# Mutations at the interface of a nanobody and an archaeal DsrE family protein

A helix-borne arginine places a positive charge beside a largely hydrophobic site on the target, a DsrE family protein from an Archaeoglobi archaeon. The binder is a nanobody (VHH). All structures and binding outcomes described here are computed, and none is measured.

Target sequence: MKMNNSILLCLTVGPYGHEDAFAAIALGNAILARDMEISIVLRDDGVYVAHRDQDPSKIGVPNNLDVLRDFMELGGKVYVSESDMRERGLKKEDLVDGVELISSYLELIESHDVILTF

Starting binder sequence: QVQLVESGGGVVQTGDSLMLSCTVSGHVSDDNIMGWFRQTPRKQREFVAAIVISMKLEIYGNSVKGRFTVSRDNAKNMVYLRMNSLKPEDTAVYFCAVDLGTDILSFLDFEPDYWGQGTQVTVSS

A model of the two together, with the target as the first chain:
């Protein structure tokens, strides 16, 4: 059954030293499991969550990339702020496959009913 | 047993700011969901905002995102709603709400455990 509410999960914190990014993506996966419409947008330092060369296991931090890939495999959409990438020197080839670059955060907000911010 | 009392409502003009407060009586924790709903003159109830401190999570309806800010003072057991750039469409009775669980989706579906009695906000053109 598809519910009419759509959720945008805005993640602004990076993957290292912040267990909050892992918890946010885990919540996104839980929402997908309830067959609801949800997208993730990575902004500010959150753009690093999609970096393909992460290995946090050496310091005991969960691998945020694994849970992000799970989210996309379950049909969740992941957007990355193009301007925030540029400010940080990141290119699309630095990011995992499957993410979509966006230039208009306002457009995403207006296309979703509820905004979760981390 | 939790009781909620809202305050800070009133009559303001378009573009004004207003801050609502909610006094929470009873035991609540950082894991609990606290927030605000509103009921318009047409009796349509709408989710406004919520916060979960332990998750550093703020939740907003799209119509208020960027204008309203929800916050909580755990020491005083208070929940706040700061409303900026008010519009006539924001005219409503605002209700504080608390859920003692962690079920965000049920909260968003208007099923919190406790409701306040509401405070009127009227925004003149």
């Amino acid at each position: 059954m598809k519910m009419n509410n759509s959720i945008l999960l805005c993640l602004t914190v990076g993957p290292y030293g912040h267990e909050d990014a892992f918890a946010a993506i885990a919540l996104g996966n839980a929402i997908l499991a309830r067959d609801m419409e949800i997208s993730i947008v990575l902004r500010d330092d959150g753009v690093y969550v999609a970096h393909r060369d992460q290995d946090p296991s050496k310091i005991g931090v969960p691998n945020n990339l694994d849970v992000l890939r799970d989210f996309m495999e379950l049909g969740g959409k992941v957007y990355v702020s193009e301007s925030d990438m540029r400010e940080r020197g990141l290119k699309k080839e630095d990011l995992v496959d499957g993410v979509e670059l966006i230039s208009s955060y306002l457009e995403l907000i207006e296309s979703h009913d509820v905004i979760l911010t981390f | 047993q939790v009781q909620l009392v809202e305050s800070g409502g009133g009559v303001v003009q378009t573009g004004d700011s207003l801050m609502l407060s909610c006094t929470v009586s009873g035991h609540v924790s950082d894991d609990n969901i606290m927030g605000w709903f509103r009921q318009t003159p047409r009796k349509q109830r709408e989710f406004v905002a919520a916060i979960v401190i332990s998750m550093k999570l703020e939740i907003y309806g799209n119509s208020v995102k960027g204008r309203f800010t929800v916050s909580r003072d755990n020491a005083k057991n208070m929940v706040y709603l700061r409303m900026n750039s008010l519009k006539p469409e924001d005219t409503a009775v605002y209700f504080c709400a608390v859920d003692l669980g962690t079920d965000i989706l049920s909260f968003l579906d208007f099923e919190p455990d406790y409701w306040g009695q509401g405070t009127q906000v009227t925004v003149s053109s």

Residues are numbered sequentially along each chain, not by an antibody scheme. In the starting model, the binder's CDR3 loop meets that arginine, Arg34, and nearby nonpolar residues, while CDR2 and the adjoining framework pair with the target's last strand through backbone hydrogen bonds. Each step makes one mutation in the running best, initially the starting design.

## 1. I59L

Binder Ile59, in CDR2, rests against target Leu116. Under I59L, the predicted affinity falls sharply, and the mutation is dropped. The variant has no reliably modelled pose, so its contacts cannot be read. Leucine matches isoleucine in size but branches differently, which suggests that shape matters here.

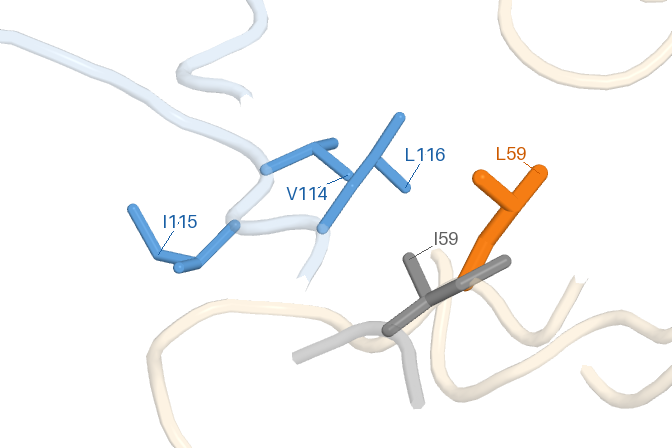
The I59L mutation, with the old side chain in gray, the new one in orange, and target Val114, Ile115 and Leu116 in blue. In every panel, a dashed line is a polar contact in that particular model; the discussion ignores those that don't recur across predictions.

## 2. I59V

I59V trims one carbon from the same binder side chain facing target Leu116. This binder is predicted to bind more weakly than the running best, so isoleucine stays. Valine still lies against Leu116, and the contacts do not explain the loss.

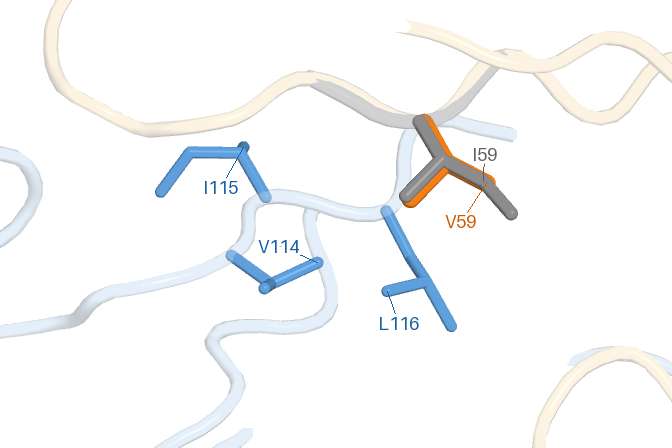
I59V beside target Val114, Ile115 and Leu116.

## 3. L105R

In CDR3, binder Leu105 sits against target Arg34 and Met36. Compared with the running best, the L105R variant is expected to bind far more weakly and is set aside. No dependable pose emerges. A plausible cause is that arginine brings a charge into a nonpolar contact, directly beside the like charge of Arg34.

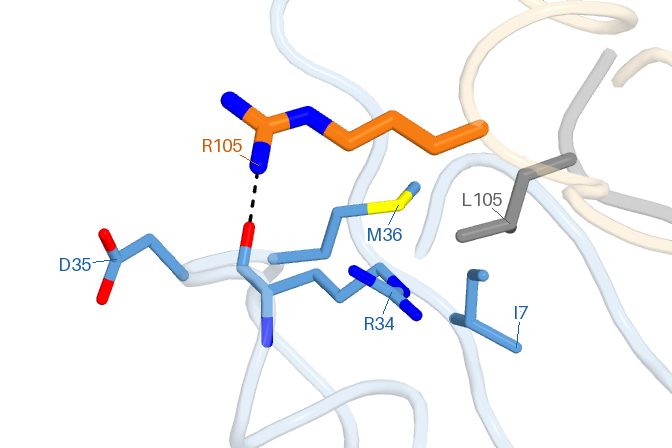
L105R among target Ile7, Arg34, Asp35 and Met36.

## 4. D103S

Binder Asp103, also in CDR3, forms a salt bridge with target Arg34. The predicted effect of D103S on binding is strongly negative, and aspartate is retained. The variant's placement on the target is uncertain. Serine can form hydrogen bonds but is neutral, so the missing charge pair is the likely cost.

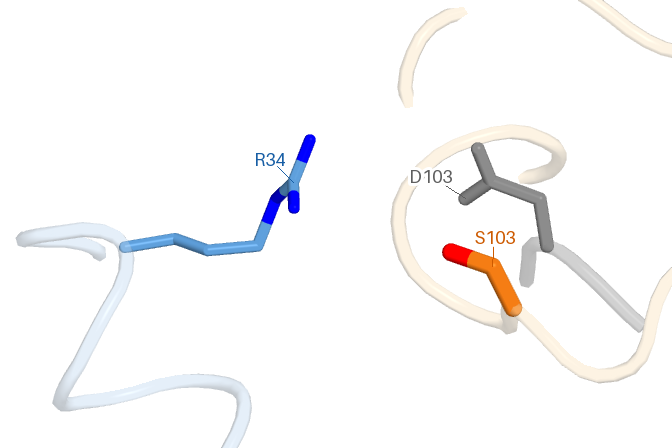
D103S next to target Arg34.

## 5. D103Y

D103Y replaces the binder's acidic partner for target Arg34 with an aromatic residue. Under this mutation, the computed affinity drops steeply, leaving the running best unchanged. Tyrosine can in principle stack against arginine, but there is no trustworthy pose to support that here. The ring apparently cannot stand in for the carboxylate.

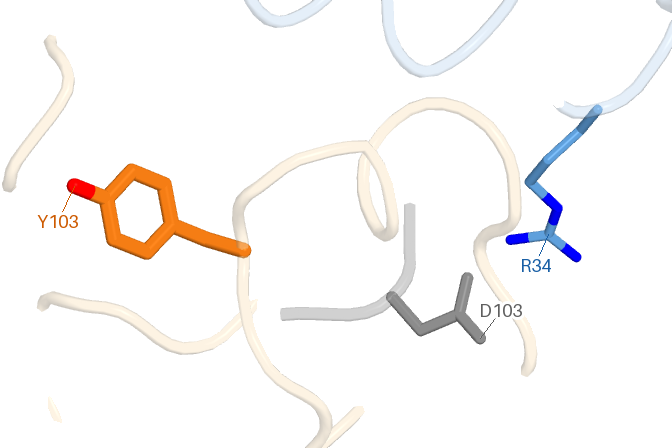
D103Y and target Arg34, with the variant laid onto the earlier design's pose.

## 6. D103L

D103L exchanges binder Asp103, paired with target Arg34, for a nonpolar residue of similar shape. This binder is modelled as binding much more weakly than the running best and is discarded. Its pose is again unresolved. Since a similar outline is insufficient, the position probably depends on aspartate's charge.

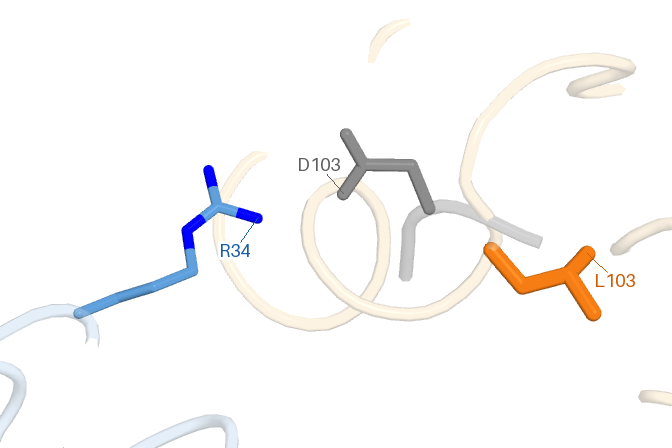
D103L superimposed on the earlier design's pose, near target Arg34.

## 7. K56G

Binder Lys56, in CDR2, lies against target Asp20 and forms a salt bridge with it, and K56G removes the side chain. Against the running best, the variant is predicted to bind more tightly, and K56G is carried forward.

Gly56 only grazes target Asp20, Thr117 and Phe118, while binder Asn62 gains a contact with target Ile109. Lysine may cost more than its salt bridge returns, since holding a long, charged side chain in place restricts its motion and strips away some of its water.

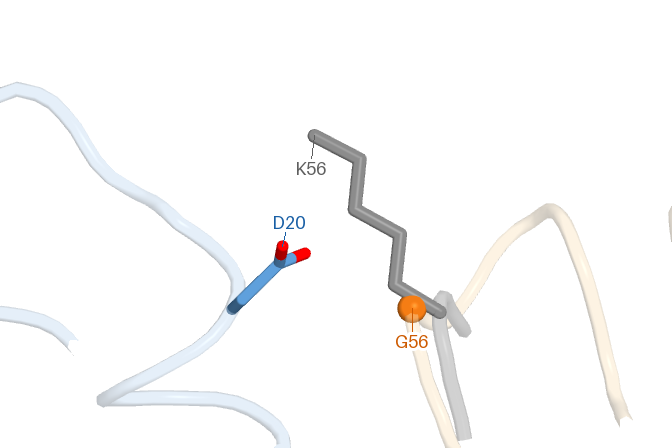
K56G beside target Asp20.

## 8. I104V

Binder Ile104, in CDR3, contacts Leu27 on a target helix. The modelled effect of I104V on binding is about neutral, and the mutation is not adopted. Valine makes no consistent target contact, and binder Asn62 loses its contact with target Ile109. Neither lost contact seems to contribute much.

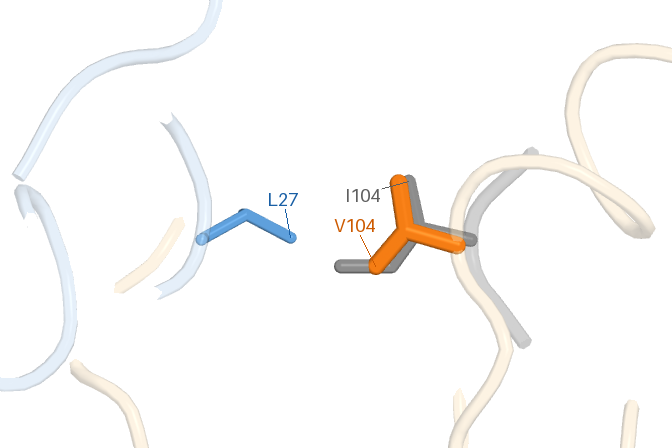
I104V near target Leu27.

## 9. L57F

In CDR2, binder Leu57 nestles against Leu116 and Phe118 of the target strand. Under L57F, the expected affinity moves far downward, so leucine stays. The variant cannot be placed with confidence. Both residues are hydrophobic, which suggests that the larger, rigid ring does not fit the available space.

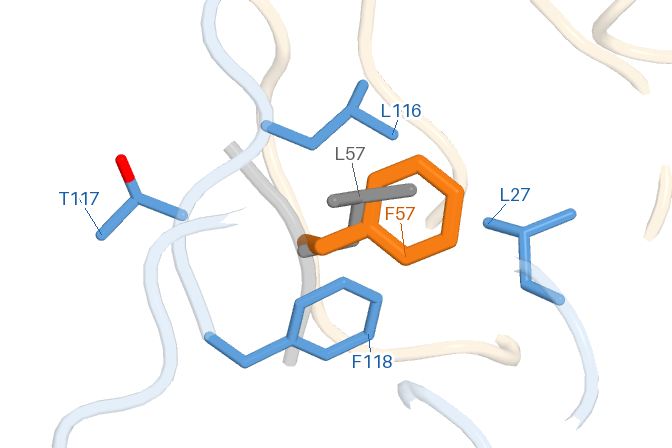
L57F with target Leu27, Leu116, Thr117 and Phe118.

## 10. I59A

I59A cuts binder Ile59, which rests on target Leu116, back to a methyl group. This binder is predicted to bind more strongly than the running best, which now becomes K56G+I59A.

Ala59 makes only light contact with target Ile115 and Leu116. Binder Asn62 loses its contact with target Ile109, and binder Lys65 its hydrogen bond to target Thr117, so the contacts do not account for the gain. A small side chain may let the paired backbones settle more comfortably. Size alone is an incomplete explanation, however, because valine is also smaller than isoleucine yet fares worse.

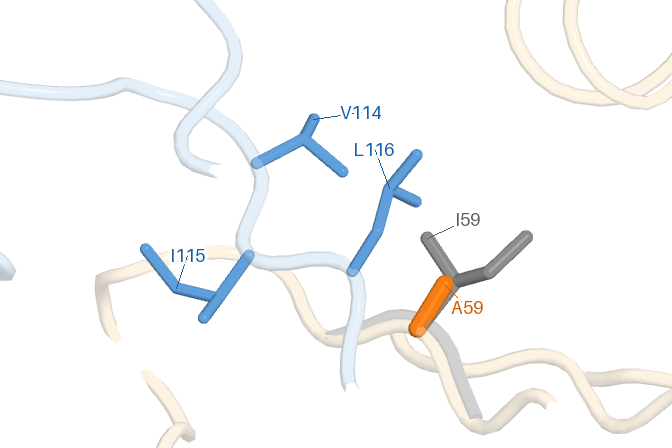
I59A opposite target Val114, Ile115 and Leu116.

## 11. L105F

In the running best, binder Leu105 touches target Ile31 as well as Arg34 and Met36. Beside that design, the L105F variant is computed to bind more weakly and is not kept. Phenylalanine preserves these contacts and also reaches target Ile7. The wider reach brings no net benefit, perhaps because the flat ring fits this patch less well than leucine.

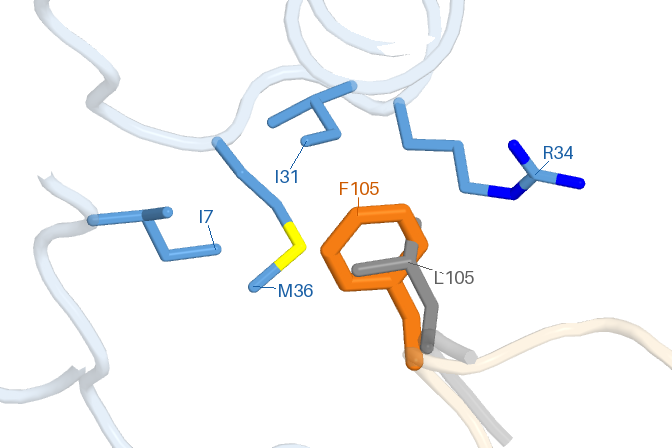
L105F among target Ile7, Ile31, Arg34 and Met36.

## 12. D103A

Binder Asp103 still holds its salt bridge to target Arg34, and D103A deletes the carboxylate. The predicted effect on binding is heavily negative, and the mutation is rejected.

Ala103 has no stable contact with the target. Binder Met55 also parts from target Phe118, and binder Leu105 from target Ile31, although binder Asn62 regains target Ile109. Together with the serine, tyrosine and leucine results, this suggests that the salt bridge helps to position the whole binder.

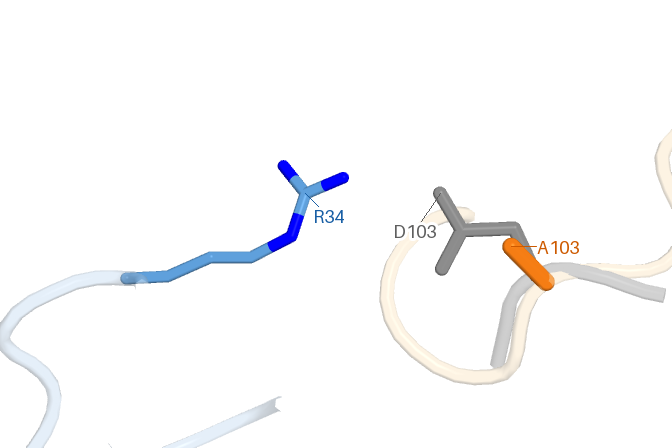
D103A next to target Arg34.

## 13. A59R

Binder Ala59 lightly brushes target Ile115 and Leu116, and A59R puts a long, charged side chain there. The modelled affinity declines greatly, so alanine remains. No reliable pose is found. Arginine probably crowds the strand pairing, and these nonpolar neighbours offer its charge no partner.

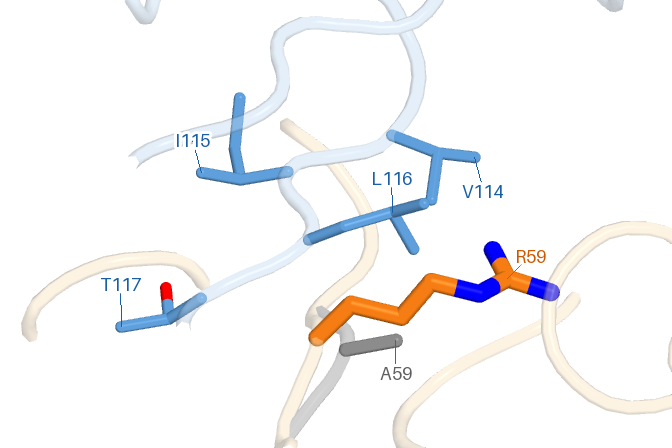
A59R laid onto the earlier design's pose, with target Val114, Ile115, Leu116 and Thr117.

## 14. G56H

Binder Gly56 now has only marginal contact with target Thr117 and Phe118, and G56H gives it an imidazole side chain. This binder is expected to bind about as strongly as the running best, which keeps glycine.

His56 forms a hydrogen bond with target Asp20, and binder Leu108 picks up target Met3, without evident benefit. Because histidine does about as well as glycine, the gain in step 7 more likely comes from removing lysine than from glycine's flexibility.

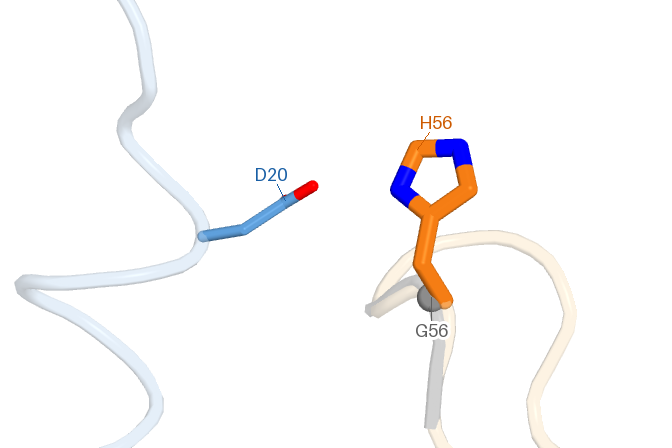
G56H beside target Asp20.

## 15. A59W

A59W places the largest aromatic side chain where binder Ala59 just reaches target Ile115 and Leu116. Relative to the running best, the variant is predicted to bind far more weakly and is dropped. Its pose is uncertain. Tryptophan is uncharged, so bulk appears sufficient to disrupt this position.

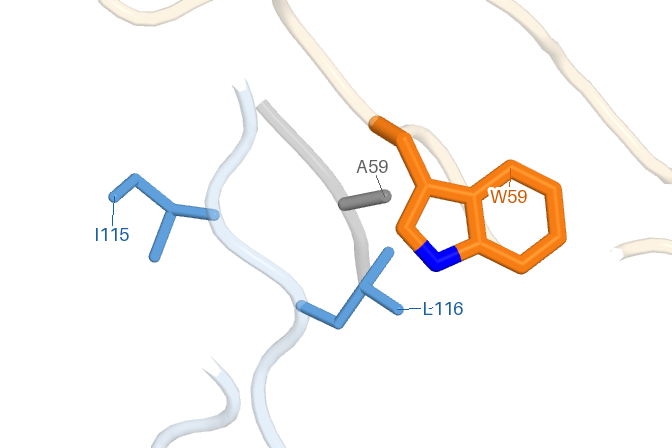
A59W opposite target Ile115 and Leu116.

## 16. E58Y

Binder Glu58, in CDR2, is hydrogen-bonded to target Thr117 through the two backbones. The computed effect of E58Y on binding is negative, and glutamate is retained. Tyr58 keeps the backbone bond, so the contacts leave the loss unexplained. Either the missing charge or the added ring could be responsible.

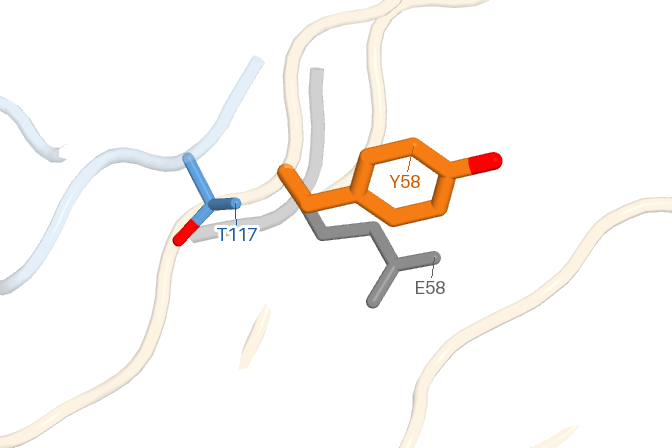
E58Y alongside target Thr117.

## 17. M55L

Binder Met55, in CDR2, leans on target Phe118. Under M55L, the predicted affinity hardly moves, and the running best stands. Leucine only skims target Asp20 and Phe118, while binder Leu108 gains a contact with target Met3. Methionine's packing may be worth little, or the new contact may offset its loss.

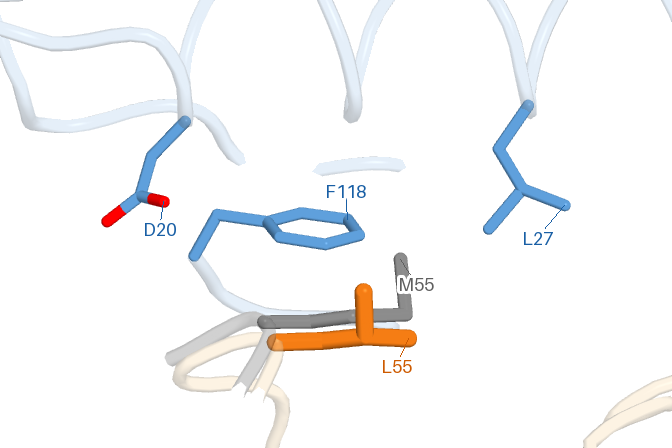
M55L with target Asp20, Leu27 and Phe118.

## 18. M55Q

M55Q swaps binder Met55, on target Phe118, for a polar residue of similar length. This binder is modelled as binding about as strongly as the running best, and methionine stays. Gln55 makes faint contact with target Asp20 and Phe118, and binder Asp109 gains a hydrogen bond to the backbone of target Met3. With both leucine and glutamine tolerated, position 55 appears permissive.

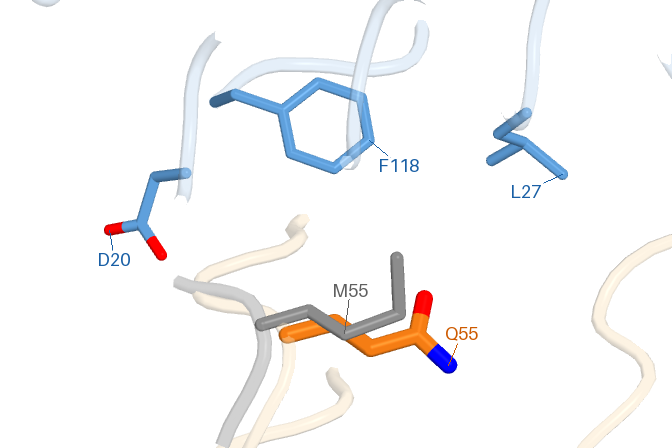
M55Q with target Asp20, Leu27 and Phe118.

## The final design

The best design overall is K56G+I59A. It is predicted to bind far more strongly than the starting design, and its interface is modelled with confidence.

Final binder sequence: QVQLVESGGGVVQTGDSLMLSCTVSGHVSDDNIMGWFRQTPRKQREFVAAIVISMGLEAYGNSVKGRFTVSRDNAKNMVYLRMNSLKPEDTAVYFCAVDLGTDILSFLDFEPDYWGQGTQVTVSS

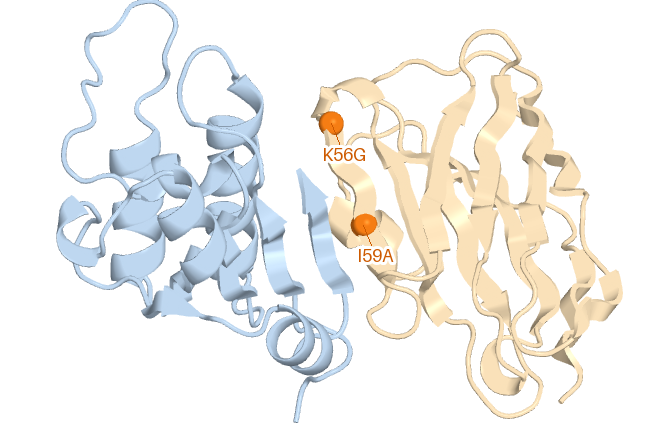
The final complex, with the target in pale blue, the binder in pale orange, and the side chains changed by K56G+I59A as orange spheres.

## What this target wants from a binder

Around target Arg34, the predictions favor aspartate at binder position 103 for the salt bridge, and disfavor every neutral replacement tried. At position 105 they prefer leucine, lying against target Ile31, Arg34 and Met36, to phenylalanine and especially to arginine.

Along the target's last strand, the favored design pairs the backbones of binder Glu58, Tyr60 and Asn62 with target Thr117, Ile115 and the adjoining loop residue Asp113, respectively. Binder Leu57 covers target Leu116 and Phe118. Binder Phe47 and Leu108 meet target Val114, and binder Lys65 meets target Ile109 and Ile115, though these positions are untested.

Within the binder, the predictions favor alanine at 59 and glycine or histidine over lysine at 56, while positions 55 and 104 tolerate the modest changes tried. They argue against phenylalanine at 57, tyrosine at 58, and branched, bulky or positively charged side chains at 59.